# Reading a minibinder's interface with a matrixin metalloprotease

The starting design is a 70-residue minibinder modelled against a bacterial metalloprotease of the matrixin family.

Target sequence: MNFVSSNYGSNMDFYLRYNNFWGVSGVLAETRFYSNTGSNIQPYTSNWSFANIYINHDGYSLPSISNDMALGTTIHEMGHAFGLAHYNNNQYSIMCQTGYGRKVQRVQKTDNDAINQLY

Starting binder sequence: LNSRFSTMTREELERLFREAVRNGDASVPRELFQYQLEAVNGSPEERRQADFVAKTFLRVLVAMGVIPKY

This is the structural model for those sequences.
Amino acid sequence: MNFVSSNYGSNMDFYLRYNNFWGVSGVLAETRFYSNTGSNIQPYTSNWSFANIYINHDGYSLPSISNDMALGTTIHEMGHAFGLAHYNNNQYSIMCQTGYGRKVQRVQKTDNDAINQLY
Amino acid sequence: LNSRFSTMTREELERLFREAVRNGDASVPRELFQYQLEAVNGSPEERRQADFVAKTFLRVLVAMGVIPKY
């Protein structure tokens, strides 16, 4: 479900990482949120200033991850940077995680509706 | 759609995106995501242009070594 961000102008930055960054395999990407002082924070309990999007090279390189799935995953992480939470109950939302069977690789009307509620 | 992206060529987009990545300018990828949202209810041509813009950005990220593929 959506969490509120009062700062729509948040920066987002992309970083290339590898399995060792997470200590496990199977993670495709992750967005982390930071205060204006650079502290890592939980976005659903605090306003945040910028987001870092970490892309797992090892995950994106798997044969089971098509180019279209990689595109969809990257867009999913950008959705987090815009303030969207996971929406694993709807496989037709870009905010559904791949592990929950996301069936779309582009933003959908439901994602636009979620953004409109925030802003 | 009232975005500069709606009329930009591949070459113009690549130049813009490379500059944004080089300078760490997150306002451009933010603008790109907003464009994707606005195009959701657009004409087939507007949706194709939005898809083209997103793919172009991700190709620039691949070319600059930020991500391994899109």

The binder's second helix runs from the target's loop around Met12, past Met78 and Phe82, to Val107 and Ile115. Its third helix faces target Phe14, Leu71 and Arg106, and its tail lies near target Tyr60.

All structures and binding outcomes here come from computation, not experiment. Each mutant is compared with the template, the best design so far.

## 1. Phe33→Ala

Q: Is Phe33→Ala predicted to raise, lower or preserve binding to the target?

A: Lower it. Binder Phe33, in the second helix, rests against target Met78, Gly79, Phe82 and Val107. The mutant cannot be placed with confidence, but a lone methyl group probably leaves this nonpolar pocket underfilled.

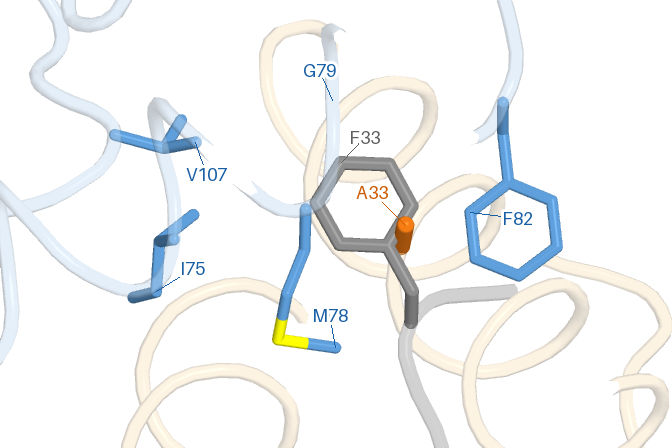
Phe33→Ala beside target Met78, Phe82 and Val107, with the old side chain gray, the new one orange and target residues blue. Dashes in these pictures mark polar contacts in a single prediction; a bond that most other predictions lack is treated as absent in the text.

## 2. Phe33→Arg

Q: Does Phe33→Arg weaken the modelled interaction?

A: Yes, the predicted interaction weakens, and no reliable pose emerges. Arginine restores bulk but brings a charge to the same greasy pocket. Removing that charge from water without an acidic partner is likely costly.

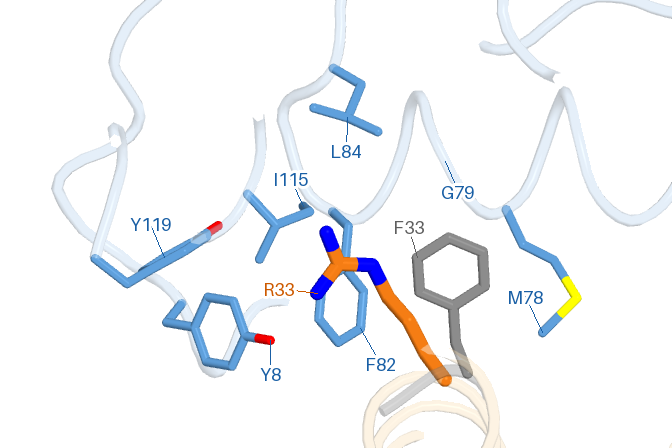
Phe33→Arg, laid onto the earlier design's pose, near target Met78, Phe82 and Ile115.

## 3. Lys69→Glu

Q: Tighter or looser predicted binding after Lys69→Glu?

A: Looser. In the binder's tail, Lys69 hydrogen-bonds to the backbone of target Tyr60 and Ile65 and lies against target Ala70. The mutant's placement is uncertain. Lysine can donate hydrogen bonds to backbone carbonyls and glutamate cannot, which may explain the loss.

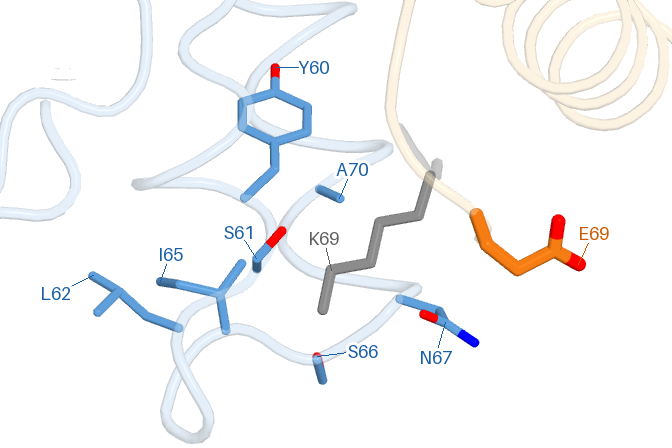
Lys69→Glu near target Tyr60, Ile65 and Ala70.

## 4. Lys69→His

Q: Claim: the Lys69→His mutant is predicted to bind better than the template. Agree or disagree?

A: Disagree; it is predicted to bind worse, again without a trustworthy pose. Histidine can donate a hydrogen bond, but it is shorter, stiffer and mostly neutral. It may be unable to reach both target Tyr60 and Ile65 as lysine does.

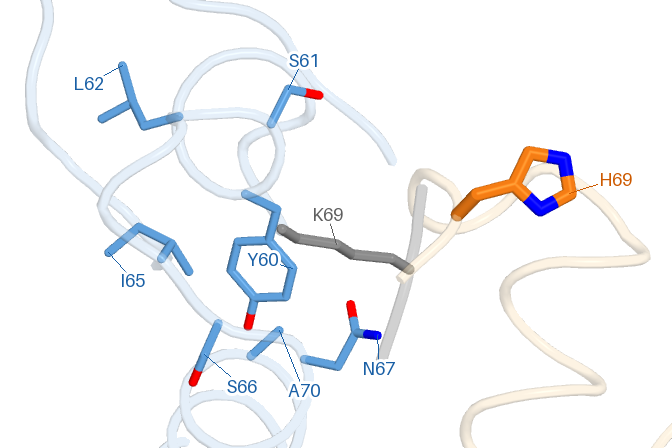
Lys69→His near target Tyr60, Ile65 and Ala70.

## 5. Phe33→Gly

Q: Should Phe33→Gly raise, lower or preserve computed binding?

A: It lowers computed binding, and the pose is unresolved. Glycine offers no side chain to the pocket around target Met78 and Phe82, and it tends to destabilize helices. Either effect could contribute.

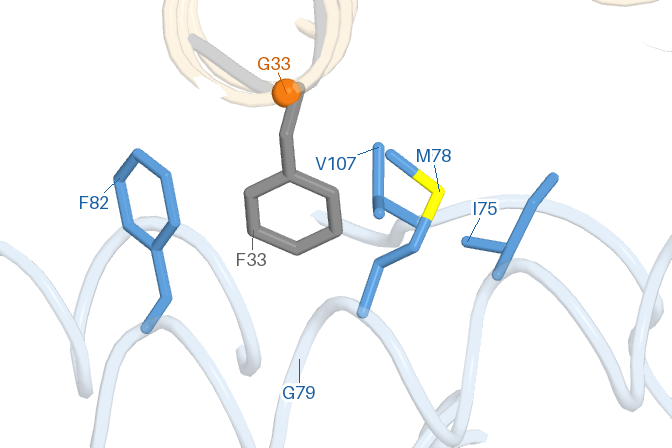
Phe33→Gly, laid onto the earlier design's pose, near target Met78, Phe82 and Val107.

## 6. Asn41→His

Q: Is Asn41→His expected to weaken the interaction?

A: Yes, the prediction is weaker. Binder Asn41, late in the second helix, only grazes target Lys109 and Asn112, and the mutant has no dependable pose. Such light contacts do not explain the result.

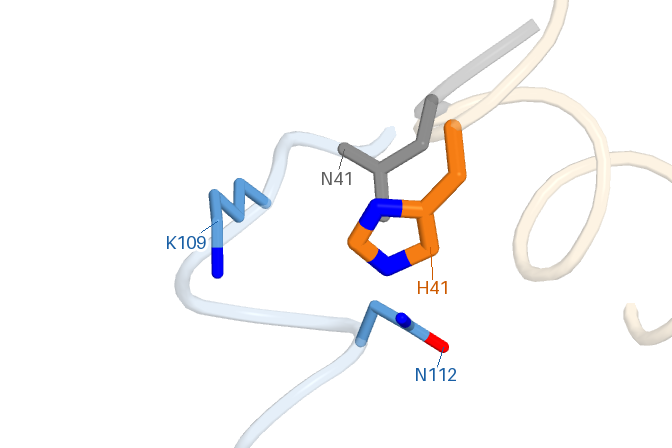
Asn41→His beside target Lys109 and Asn112.

## 7. Asp51→Met

Q: After Asp51→Met, is modelled binding tighter or looser?

A: Looser. Binder Asp51, in the third helix, forms a salt bridge with target Arg106. The mutant cannot be positioned reliably, but neutral methionine cannot make that bridge, a likely cause of the decline. The starting design remains the template.

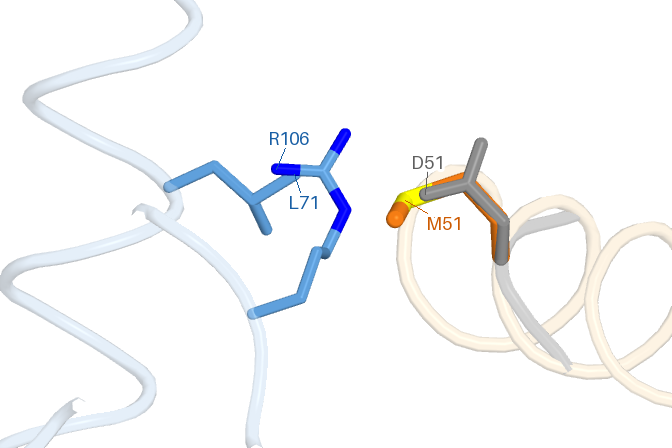
Asp51→Met, laid onto the earlier design's pose, near target Leu71 and Arg106.

## 8. Leu58→Phe

Q: Claim: Leu58→Phe gives a better predicted binder than the template. Agree or disagree?

A: Agree, it is predicted to bind better. In the binder's third helix, Leu58 touches target Leu71 and Thr74. Phenylalanine keeps Leu71 and trades Thr74 for Asn67 and Ala70. Its broad, nonpolar ring plausibly covers this face of the target helix more fully. This mutant becomes the template.

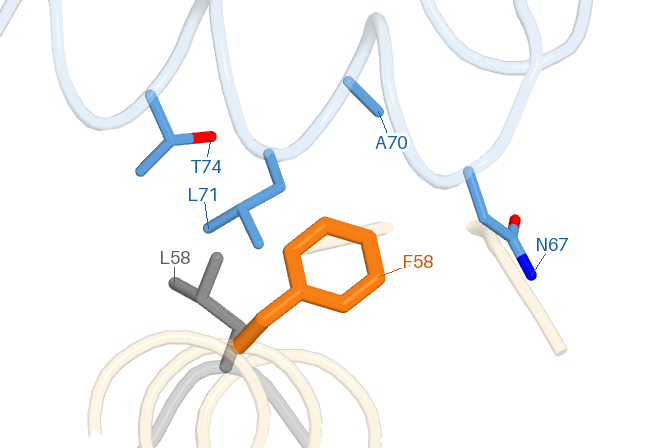
Leu58→Phe against target Asn67, Ala70, Leu71 and Thr74.

## 9. Lys55→Glu

Q: Indicate whether Lys55→Glu raises, lowers or preserves predicted binding.

A: It raises predicted binding greatly. Binder Lys55, one helical turn from Asp51, holds a positive charge close to target Arg106. Glutamate forms a salt bridge there, so the gain probably comes from turning repulsion into attraction. Elsewhere, binder Ala26 gains a backbone hydrogen bond with target Ser10, and binder Gln34 meets target Phe82. The template now carries Phe58 and Glu55.

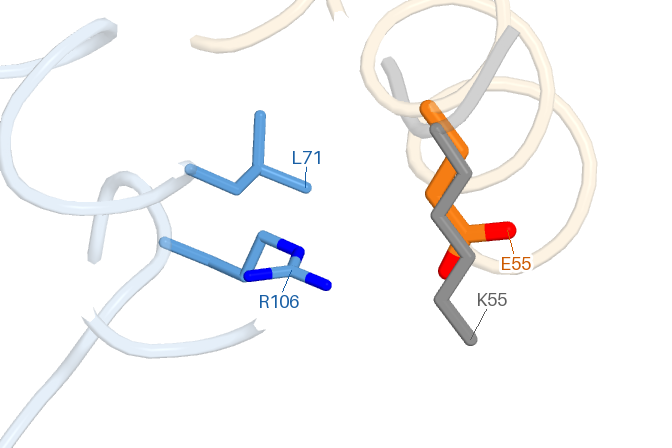
Lys55→Glu near target Leu71 and Arg106.

## 10. Arg30→Lys

Q: Does Arg30→Lys weaken the computed interaction?

A: Yes, the computed interaction weakens sharply. Binder Arg30, in the second helix, lies against target Tyr8 and Phe82 and hydrogen-bonds to the backbone of Gly9. Lysine touches target Met12 and Phe82 but lacks that bond. Backbone bonds from binder Gly24 and Ala26 to the same target loop also disappear. Since the charge is unchanged, arginine's reach and flat, multi-donor tip seem to be what matters.

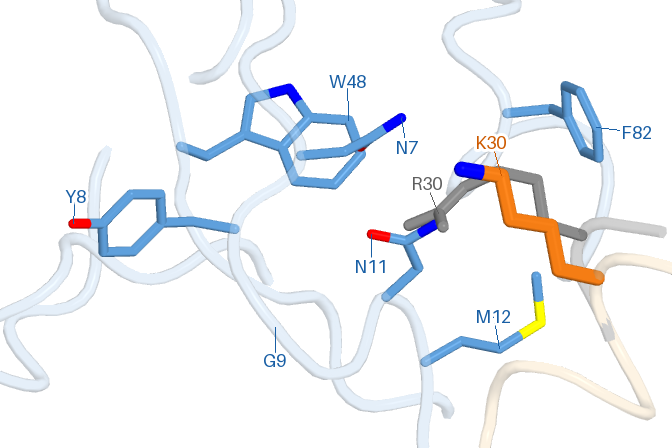
Arg30→Lys among target Tyr8, Gly9, Met12 and Phe82.

## 11. Glu55→Ala

Q: Tighter or looser binding in the model after Glu55→Ala?

A: Much looser in the model. Alanine gives up the salt bridge to target Arg106 and merely brushes target Leu71. Binder Gly24, Ala26 and Arg30 also lose hydrogen bonds to the target's Gly9–Met12 stretch. Alanine introduces no repulsion, which suggests that glutamate's attraction is valuable in itself, beyond the removal of lysine.

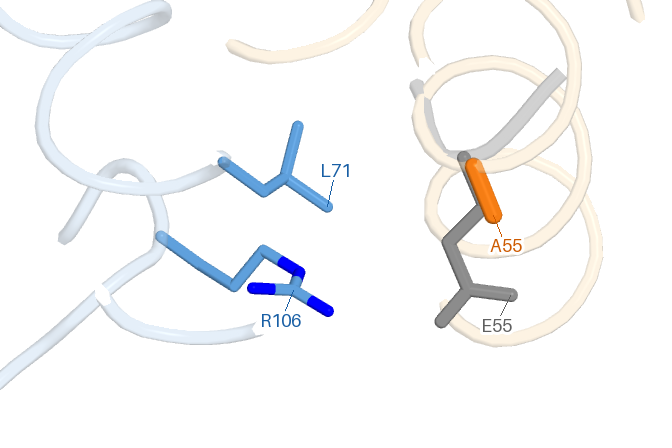
Glu55→Ala near target Leu71 and Arg106.

## 12. Phe58→Tyr

Q: Claim: the Phe58→Tyr mutant should outperform the template in predicted binding. Agree or disagree?

A: Disagree; it is predicted to bind far worse. Both rings sit against target Ala70 and Leu71, so the local contacts do not explain the drop. Farther away, binder Gly24 and Ala26 lose their backbone bonds to the target, and binder Phe33 leaves target Leu84. The added hydroxyl may be poorly accommodated and shift the binder.

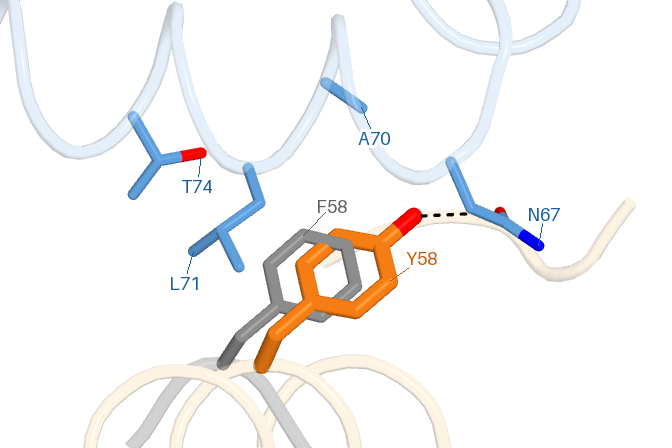
Phe58→Tyr against target Asn67, Ala70 and Leu71.

## 13. Tyr70→Gln

Q: Is predicted binding raised, lowered or preserved by Tyr70→Gln?

A: Raised. Tyr70, the binder's last residue, makes a hydrogen bond from its backbone to target Asn67. Glutamine instead rests against Asn67 and bonds to the backbone of target Tyr60, a role that suits its flexible amide.

The far end of the interface rearranges too. Binder Ala26 switches its backbone bond from target Ser10 to Met12, which binder Gly24 releases. Binder Arg30 gains a bond to the backbone of target Tyr8, and binder Pro29 reaches target Phe14. The benefit may therefore be partly indirect. Gln70 joins the template.

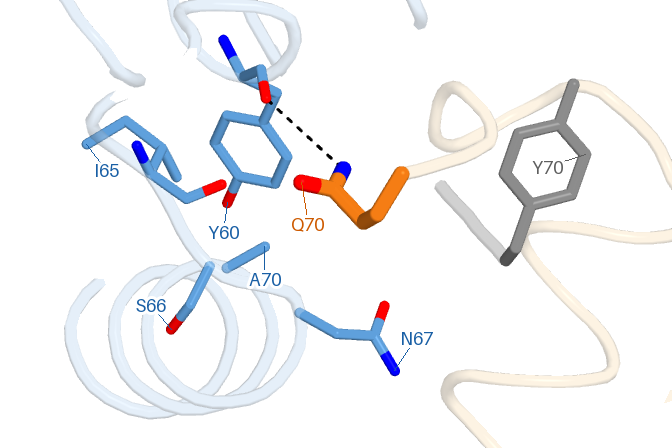
Tyr70→Gln near target Tyr60 and Asn67, with the old binder laid onto the new pose.

## 14. Leu32→Trp

Q: Is the interaction predicted to weaken with Leu32→Trp?

A: Yes, and by a wide margin. Binder Leu32, in the second helix, touches target Met78, and tryptophan adds target Ile75. Some contacts appear elsewhere, but binder Ala26 loses its backbone bond to target Met12, and binder Pro29 leaves target Met12 and Phe14. The bulky ring may wedge the start of the helix away from the target.

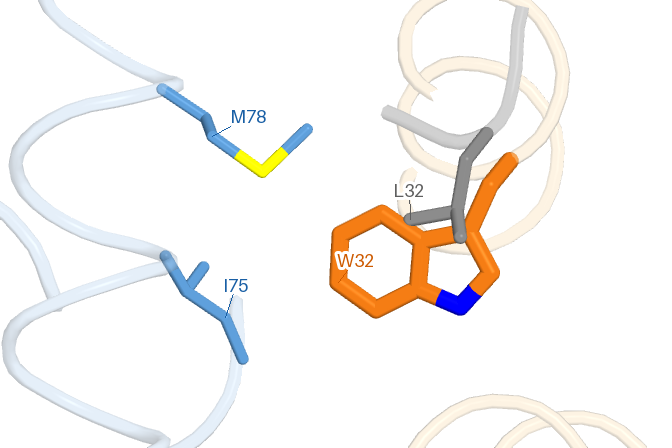
Leu32→Trp beside target Ile75 and Met78.

## 15. Phe33→Gln

Q: Is binding expected to be tighter or looser after Phe33→Gln?

A: Far looser, by prediction. In this template, binder Phe33 contacts target Ile75, Met78, Gly79, Phe82 and Val107. Glutamine retains only Met78 and Phe82, and binder Ala26 and Arg30 lose their bonds to target Met12 and Tyr8. Together with the alanine, arginine and glycine mutants, this suggests that the pocket needs both bulk and nonpolar character.

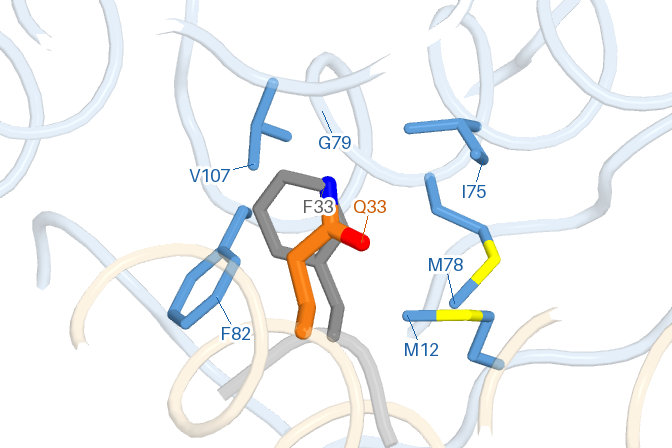
Phe33→Gln among target Ile75, Met78, Phe82 and Val107.

## 16. Phe58→Asp

Q: Claim: Phe58→Asp improves on the template's modelled binding. Agree or disagree?

A: Disagree; modelled binding is much worse. Aspartate keeps target Leu71 but loses Ala70, and the bonds from binder Ala26 and Arg30 to target Met12 and Tyr8 vanish. A short, charged side chain probably suits this nonpolar patch poorly. Both polar replacements at binder position 58 fall well behind phenylalanine.

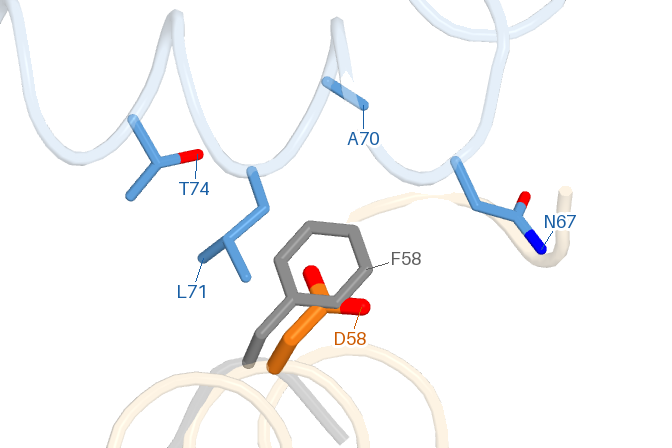
Phe58→Asp near target Ala70 and Leu71.

## 17. Phe57→Trp

Q: Does Phe57→Trp raise, lower or preserve computed binding?

A: It lowers computed binding substantially. Binder Phe57, in the third helix, lies against target Phe14, and tryptophan also reaches target Met78. However, binder Pro29 leaves Phe14, binder Arg30 loses its bond to target Tyr8, and binder Ala26 shifts its backbone bond from target Met12 to Ser10. As at position 32, the larger ring may disturb the surrounding fit.

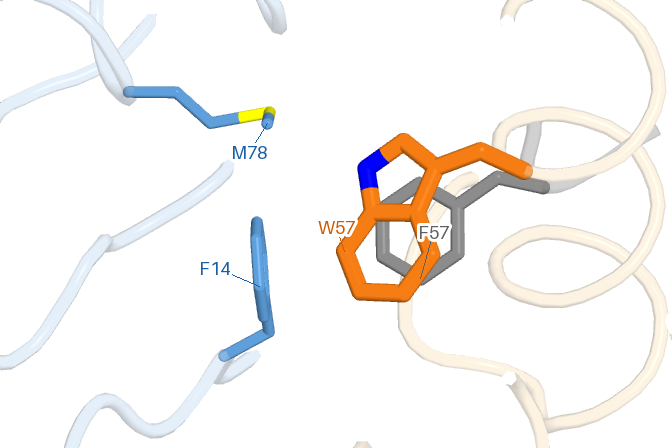
Phe57→Trp beside target Phe14 and Met78.

## The resulting design

The best design overall is the starting binder with Leu58→Phe + Lys55→Glu + Tyr70→Gln. Its predicted binding is far better than at the start, and its interface is modelled with confidence.

Final binder sequence: LNSRFSTMTREELERLFREAVRNGDASVPRELFQYQLEAVNGSPEERRQADFVAETFFRVLVAMGVIPKQ

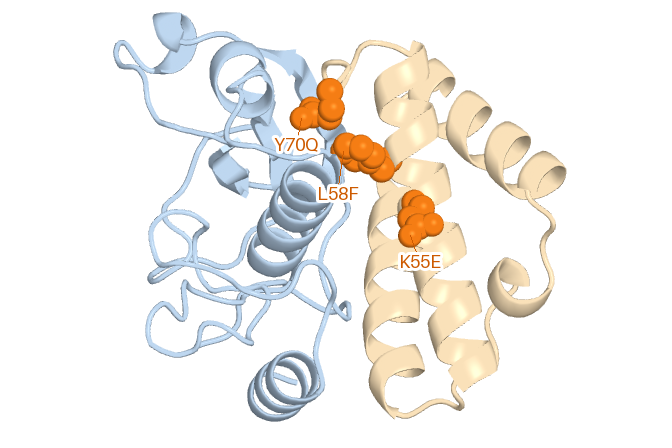
The whole final complex, with the target pale blue, the binder pale orange and the side chains that differ from the start as orange spheres.

## What this target wants from a binder

The predictions favor a nonpolar center. Phenylalanine at binder position 33 fills the pocket around target Met78, Phe82 and Val107, while another at 58 covers target Ala70 and Leu71. Binder Leu32 against target Met78 and Phe57 against target Phe14 both do better than tryptophan. Binder Leu37 and Val40 extend the packing toward target Ile115 and Val107, though neither is varied here.

Around that center, the models prefer specific polar partners. Acidic side chains at binder positions 51 and 55 pair with target Arg106. Arginine at 30 and the backbone of Ala26 hold the target's Tyr8–Met12 stretch. In the tail, glutamine at 70 bonds to the backbone of target Tyr60. Binder Lys69 and Asn41 outperform their tested replacements in the starting design, although neither is among the final contacts.

The predictions argue against small or polar side chains at binder position 33, polar groups at 58, extra bulk at 32 or 57, lysine at 30, and losing either acid facing target Arg106. They also favor checking the whole interface after each mutation, since a new local contact can come with losses elsewhere.